Student: The target is a Methylobacterium protein of unassigned function.

Target sequence: MAIANGACDRLVIGGTDRTRECSGKLLNTIYRNGRVGFYFVTDTGAALTFTGLGDKQVKPDPDTAVQPIDGVIFGYGGKTDRANAVGSCRFTNPYRKPGIVQCRADTSNGQFEASFRTDGNPPSVTNPR

Starting antibody Fv: VH: EVQLQQSGPELVQPGASVKISCKTSGYTFTKPYMHWVKQSHGKSLEWIGGIYTSDGDTSYKQSFKDKATLTVDKSSSTAYMELNSLTSEDSAVYYCATINIAYWGQGTLVTVSA VL: DILLTQSPAILSVSPGERVSFSCRASQSVEFMFHWFQQRINGSPRLLIEYASANKSGIPSRFSGSGSGTDFTLTINSVESEDIADYYCQQLFDEPRTFGSGTKLEIK

In silico complex, binder last:
Amino acid sequence: MAIANGACDRLVIGGTDRTRECSGKLLNTIYRNGRVGFYFVTDTGAALTFTGLGDKQVKPDPDTAVQPIDGVIFGYGGKTDRANAVGSCRFTNPYRKPGIVQCRADTSNGQFEASFRTDGNPPSVTNPR
Amino acid sequence: EVQLQQSGPELVQPGASVKISCKTSGYTFTKPYMHWVKQSHGKSLEWIGGIYTSDGDTSYKQSFKDKATLTVDKSSSTAYMELNSLTSEDSAVYYCATINIAYWGQGTLVTVSA
Amino acid sequence: DILLTQSPAILSVSPGERVSFSCRASQSVEFMFHWFQQRINGSPRLLIEYASANKSGIPSRFSGSGSGTDFTLTINSVESEDIADYYCQQLFDEPRTFGSGTKLEIK
Repeated sequence: MAIANGACDRLVIGGTDRTRECSGKLLNTIYRNGRVGFYFVTDTGAALTFTGLGDKQVKPDPDTAVQPIDGVIFGYGGKTDRANAVGSCRFTNPYRKPGIVQCRADTSNGQFEASFRTDGNPPSVTNPR
Repeated sequence: EVQLQQSGPELVQPGASVKISCKTSGYTFTKPYMHWVKQSHGKSLEWIGGIYTSDGDTSYKQSFKDKATLTVDKSSSTAYMELNSLTSEDSAVYYCATINIAYWGQGTLVTVSA
Repeated sequence: DILLTQSPAILSVSPGERVSFSCRASQSVEFMFHWFQQRINGSPRLLIEYASANKSGIPSRFSGSGSGTDFTLTINSVESEDIADYYCQQLFDEPRTFGSGTKLEIK
């Protein structure tokens, strides 16, 4: 699991702009089954999460990666819900400044978007269990 | 340095109300969400609710909707919780906190006497 | 509401021993899970965020593991300053809920 600090400039949950809830923390995790997740942490403590198969990731140039997204996990009315999705996350090399992560996904529950810029420090990395 | 400074202890009679303050310093009060937590003596922590400091929008645990009222004053960087119709079951330490920041107020002891 | 069950209620160990605290959630909370320490007369202190990440300033003898429903806090070599109550918390759903706590005692 990697944890990045920075600024969250956009958060859209089911077509509703909820950017005010976005925090300065982003989690990126790799599950044992090879799926990846981008967790846009909110100030209430929940997250907007974009998930996809890590082996579908592509690098259109040396400094950019695109992760296809097939699922979202989100908070709605205080409860967490899940939806199948079509979308992607685009992100830059985390060792370059500034680091950028931008995610978009469409679902039957509407559009999901999030945008994060790192503070320029390397992400903190912890061992998954 | 980030600090959450709460108002001092309260000794009150049943049926009264109390208003606890949580003054913030060392970070921007525009940090958008403040949580409130109850801890009864010898018992676990219980989330009361939270408030967006930017616009005052609130969320409450159902059991506290008729008990607690959360407000903010942006000009003084202070959050408030008012507890109404106090009973002995409301005697506890009350904390303000941010969940994404490891900063908690020092706690406010409320004692409801017979 | 998501119930968090901590066990045991009390751990009594000697200095230098390894100790583990258990917390089980009534449904999956994924990684939206924190551990707190509370010393006597103190406020809660965040130790581990998102199941496994030590908060800044937390000694490396503390570690967290697990995801979903089963979570463990471990102190690799207990020190006398670790005498405290330990609480787990989930941030997956509202209301936010806490475990009932585990008291750590040093023999």

Tutor: All structures and binding effects here are computed predictions, with no experimental measurements behind them.

Student: Numbering each chain sequentially, what comes of VH I99R with VL E30D?

Tutor: Predicted binding is stronger, making this the reference. In CDR-L1, the shorter D30 trades a salt bridge with target R82 for hydrogen bonds to target Y31 and Y39, and packs against Y39. VH R99 only grazes target D43, though neighboring VH N100 gains a backbone hydrogen bond there. Either edit could be responsible.

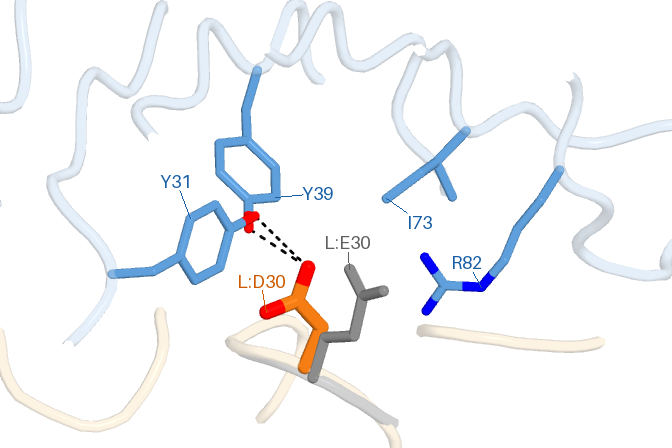
VL E30D beside target Y31, Y39, I73 and R82, with the old side chain gray, the new orange and the target blue. The close-ups each come from a single predicted structure, whose polar contacts are dashed; a bond that most other predictions lack is treated as absent in the text.

Student: How about VH Y52H and VL F92W?

Tutor: The pair strengthens predicted binding and becomes the reference. In CDR-L3, W92 keeps the packing and backbone hydrogen bond with target T80 and also reaches I73. Its larger ring against that hydrophobic side chain may explain the gain, since VH H52 retains only packing on target E21, losing the tyrosine's hydrogen bond.

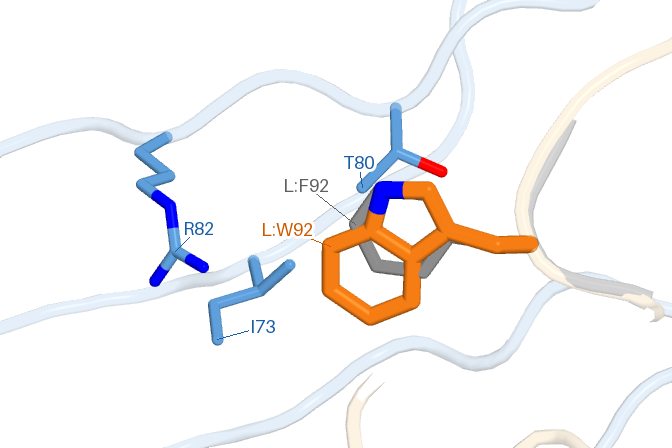
VL F92W with target I73, T80 and R82.

Student: What happens with VH Y33G and VL F31W?

Tutor: Predicted binding is far weaker, and no reliable pose emerges. VH Y33 rests on target D43 and T44, packing that glycine cannot supply. VL F31 lies against target M1, T29, Y31 and P128, where tryptophan may be too bulky.

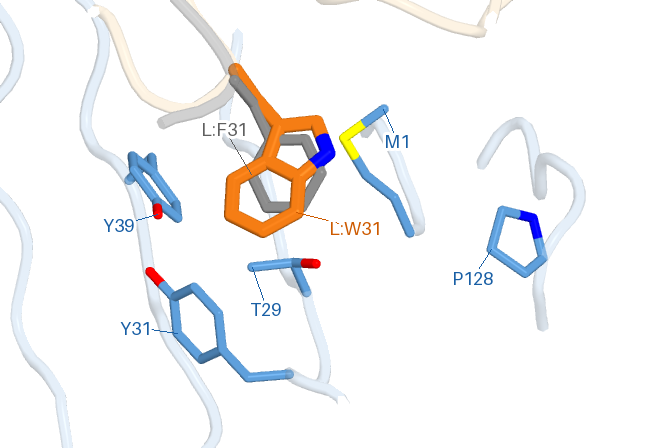
VL F31W with target M1, T29, Y31, Y39 and P128.

Student: And VL S52K, L91I and D93R together?

Tutor: They give much weaker predicted binding. VL S52 loses its hydrogen bond to target T126, position 91 loosens from target G45, and R93 lacks the aspartate's hydrogen bonds to target T80. Arginine also brings positive charge near target K79, which is plausibly unfavorable.

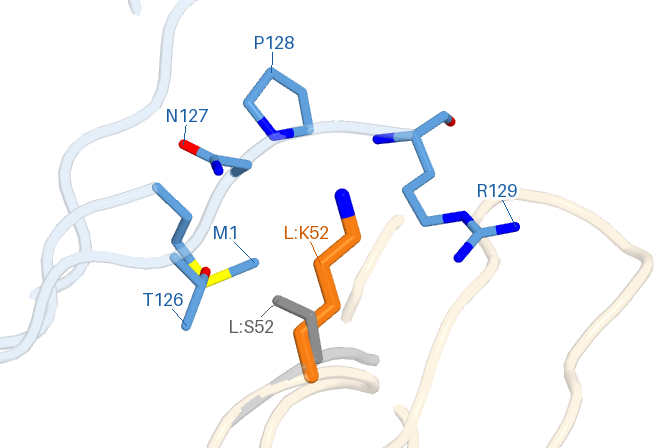
VL S52K with target M1, T126, N127, P128 and R129.

Student: What about VH H35T with VL S52T and D93L?

Tutor: Binding is predicted to be far weaker. VL T52 preserves serine's contacts, so suspicion falls on the other edits. VH T35 loses histidine's hydrogen bond to the target D43 backbone and its packing on T44. VL L93 lies along target G78 to T80, but its side chain cannot hydrogen-bond.

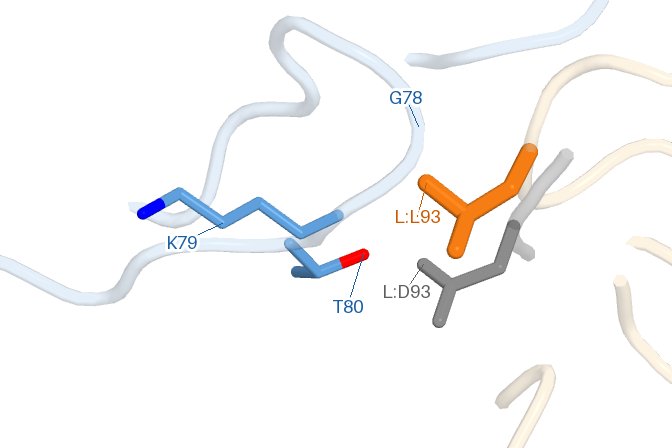
VL D93L with target G78, K79 and T80.

Student: Suppose the edits are VH Y33L, VH R99Y and VL M32L.

Tutor: Predicted binding weakens. VH L33 still covers target D43 and T44, and VH Y99 only brushes D43, as arginine does. The clearer change is in VL, where branched leucine sits more loosely on target A46 and A47 than flexible methionine. VH H35 also slips off target T44.

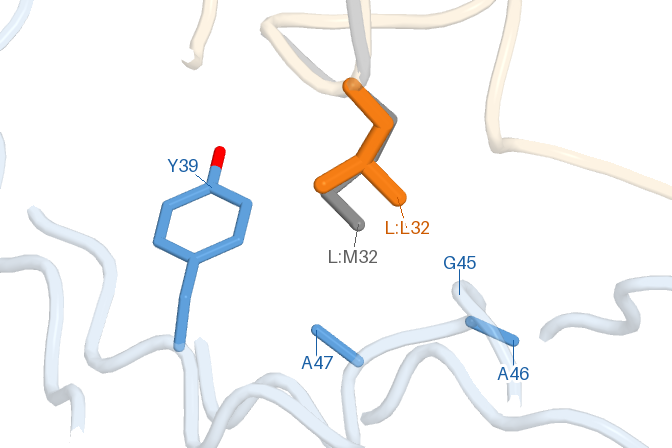
VL M32L with target Y39, G45, A46 and A47.

Student: How do VH R99K and VL E94T fare?

Tutor: Weaker binding is predicted. VL T94 keeps the backbone bonds to target G78 and K79 and even adds a hydrogen bond to T44. VH K99 loses a marginal contact with target D43, and VL M32 leaves target A47. These small shifts don't clearly explain the result.

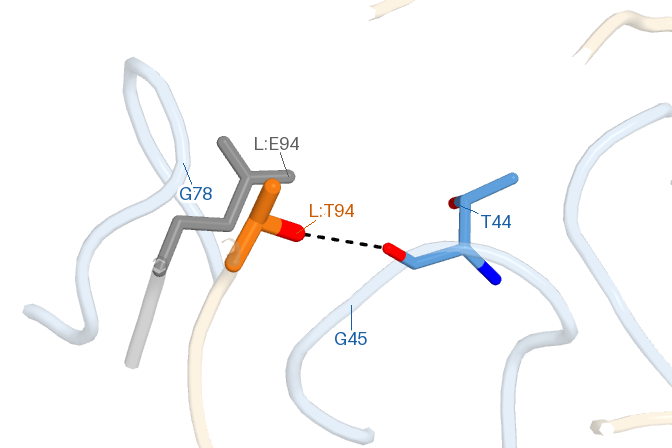
VL E94T with target T44, G45 and G78.

Student: What if VH R99K comes with VL F31A and D93A?

Tutor: Then predicted binding is much weaker. VL A31 gives up nearly all the ring's packing, and VL A93 loses the hydrogen bonds to target T80. VH N100 also lets go of target G45. Trimming both VL side chains probably leaves too little contact.

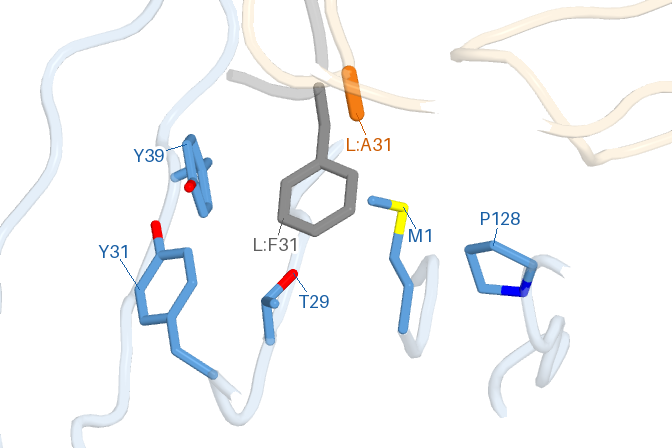
VL F31A with target M1, T29, Y31, Y39 and P128.

Student: Where do VH R99S and VL E49K lead?

Tutor: To far weaker predicted binding, without a dependable pose. In the reference, VL framework residue E49 forms a salt bridge with target K25. Lysine would turn that attraction into repulsion, a likelier cause than losing the faint contact of VH R99.

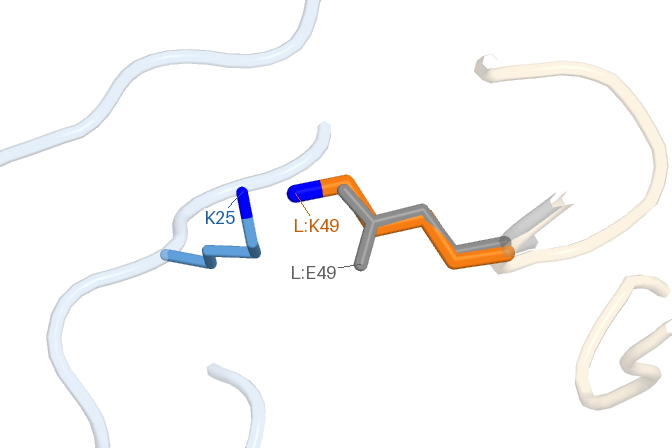
VL E49K, laid onto the reference pose, with target K25.

Student: What do VL W92F and D93S do?

Tutor: They make predicted binding much weaker. Returning to phenylalanine removes the contact with target I73. Serine, though polar, fails to reproduce aspartate's hydrogen bonds to target T80, and neighboring VL E94 loses its backbone bond to target K79.

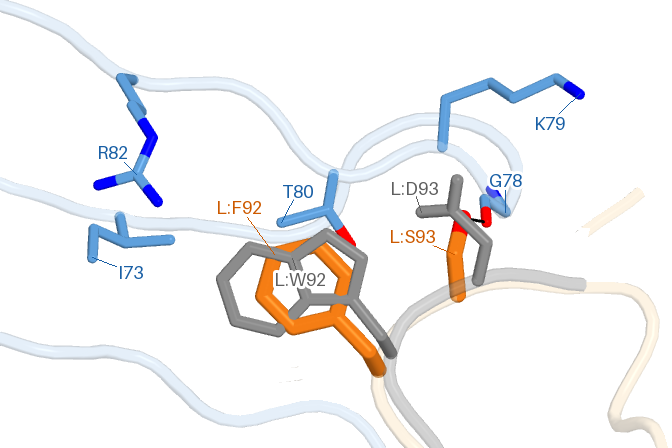
VL W92F and D93S with target I73, G78, K79, T80 and R82.

Student: How does the combination of VL Y50L, S52A and D93E compare?

Tutor: It is weaker in predicted binding. In CDR-L2, L50 meets target I3 instead of L27 and V41, and A52 has no hydroxyl for target T126. VL E93 gains a salt bridge with target K79 but, at T80, bonds only to the backbone. The new charge pair apparently cannot offset the losses.

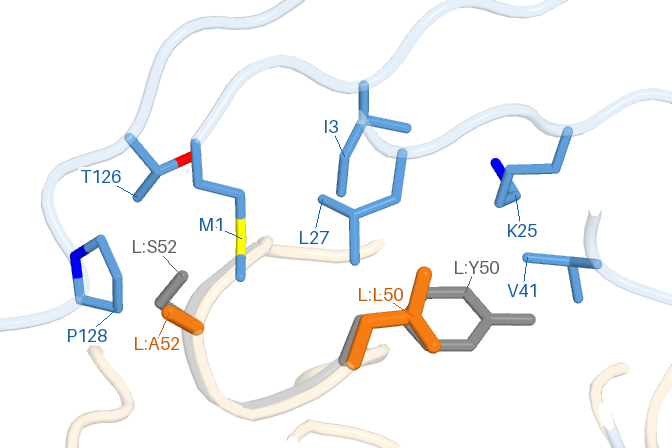
VL Y50L and S52A with target M1, I3, K25, L27, V41, T126 and P128.

Student: What follows from VL F31I, A51I and A53G?

Tutor: Predicted binding comes out stronger, and this becomes the reference. VL I31 packs against target L27 and Y39 in place of the ring's former partners. VL I51 reaches target P128, where alanine has no lasting contact, while G53 remains peripheral. Better hydrophobic fit is a reasonable inference, despite VL D30 losing its bond to target Y31, but no edit is isolated.

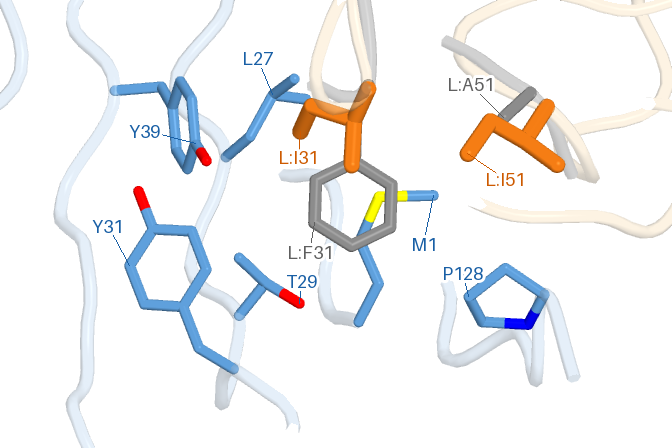
VL F31I and A51I with target M1, L27, T29, Y31, Y39 and P128.

Student: And VH H52F with VL E49R?

Tutor: Predicted binding is far weaker, with no trustworthy pose. VH H52 lies against charged target R20 and E21, which may suit phenylalanine poorly. Arginine, like lysine earlier, would replace the VL E49 salt bridge with a positive charge facing target K25.

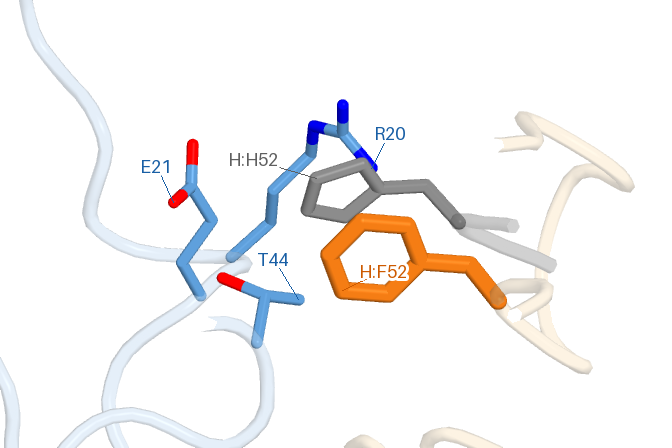
VH H52F with target R20, E21 and T44.

Student: What is the effect of VL M32F and D93S?

Tutor: The prediction is much weaker binding. VL F32 keeps target A46 and A47 and adds Y39, so no packing is visibly lost there. Serine again forfeits the hydrogen bonds to target T80, and VL E94 again loses its bond to target K79. That repetition points toward D93S without clearing M32F.

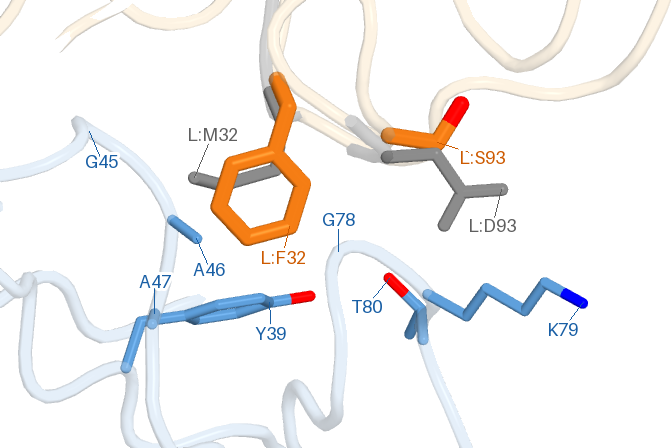
VL M32F and D93S with target Y39, G45, A46, A47, G78, K79 and T80.

Student: How about VL S52I and D93E?

Tutor: Together they leave predicted binding far weaker. VL I52 cannot hydrogen-bond to target T126, and VL S52, I51 and G66 all lose their contacts with target P128. VL E93 keeps the charge but again misses the T80 side chain, this time without a salt bridge. Length seems to matter as well as charge.

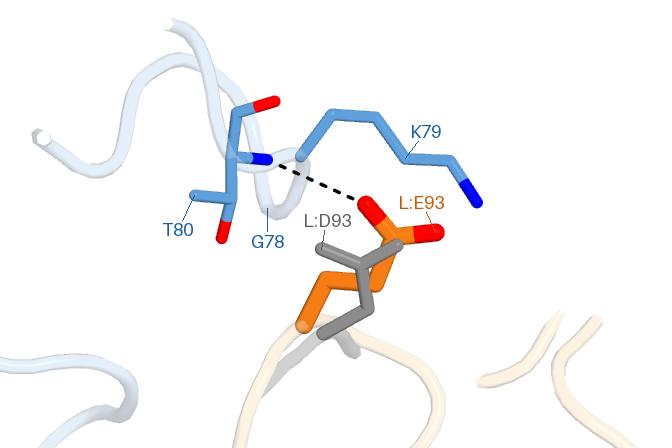
VL D93E with target G78, K79 and T80.

Student: What happens with VL Y50R and L91M?

Tutor: Binding is predicted to be much weaker, and the pose is uncertain. In the reference, VL Y50 covers target M1, K25, L27 and V41, and VL L91 rests on target G45. Arginine probably suits that largely hydrophobic patch, with its positive lysine, poorly, though methionine may contribute too.

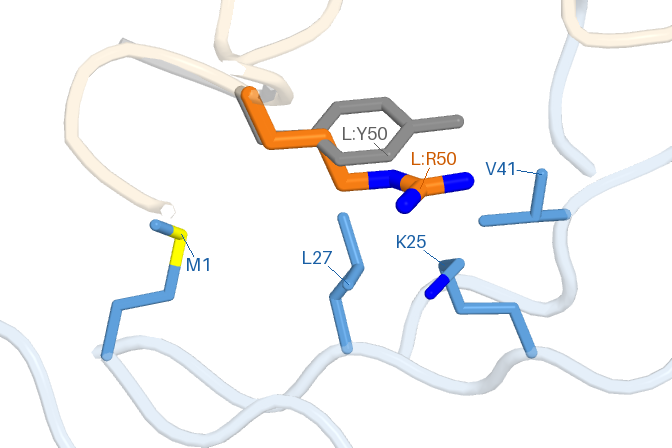
VL Y50R, laid onto the reference pose, with target M1, K25, L27 and V41.

Student: Which design is best overall?

Tutor: The one carrying VH Y52H and I99R with VL E30D, F31I, A51I, A53G and F92W. Its predicted binding is far stronger than the starting design's, and its interface is confidently modelled.

Its sequence: VH: EVQLQQSGPELVQPGASVKISCKTSGYTFTKPYMHWVKQSHGKSLEWIGGIHTSDGDTSYKQSFKDKATLTVDKSSSTAYMELNSLTSEDSAVYYCATRNIAYWGQGTLVTVSA VL: DILLTQSPAILSVSPGERVSFSCRASQSVDIMFHWFQQRINGSPRLLIEYISGNKSGIPSRFSGSGSGTDFTLTINSVESEDIADYYCQQLWDEPRTFGSGTKLEIK

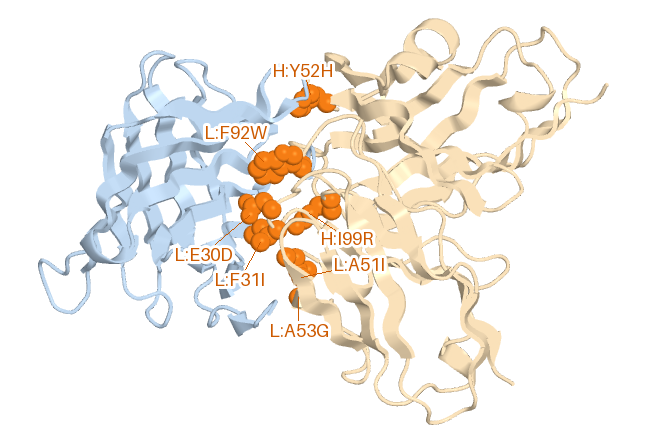
The final complex, with the target pale blue, the binder pale orange and side chains that differ from the start as orange spheres.

Student: So what does this target want from a binder?

Tutor: With the caution that edits always come in groups, the predictions favor fitted hydrophobic packing surrounded by precise polar contacts. In VL, that means I31 against target L27 and Y39, Y50 over L27 and V41, I51 on P128, W92 on I73, and flexible M32 on A46 and A47.

The favored polar partners are short: VL D93 for target T80, VL D30 for Y39, and a small hydroxyl at VL 52 for T126. VL E49 supplies an acid for target K25. In VH, Y33 and H35 hold target D43 and T44, H52 lies against E21, and D55 and D57 pair with R20, though those aspartates are never varied.

The predictions argue against positive charge at VL 49, 50 or 93, against stripping side chains from VH 33 or VL 31, and against replacing VL D93, since every design that does so, even with glutamate, has weaker predicted binding.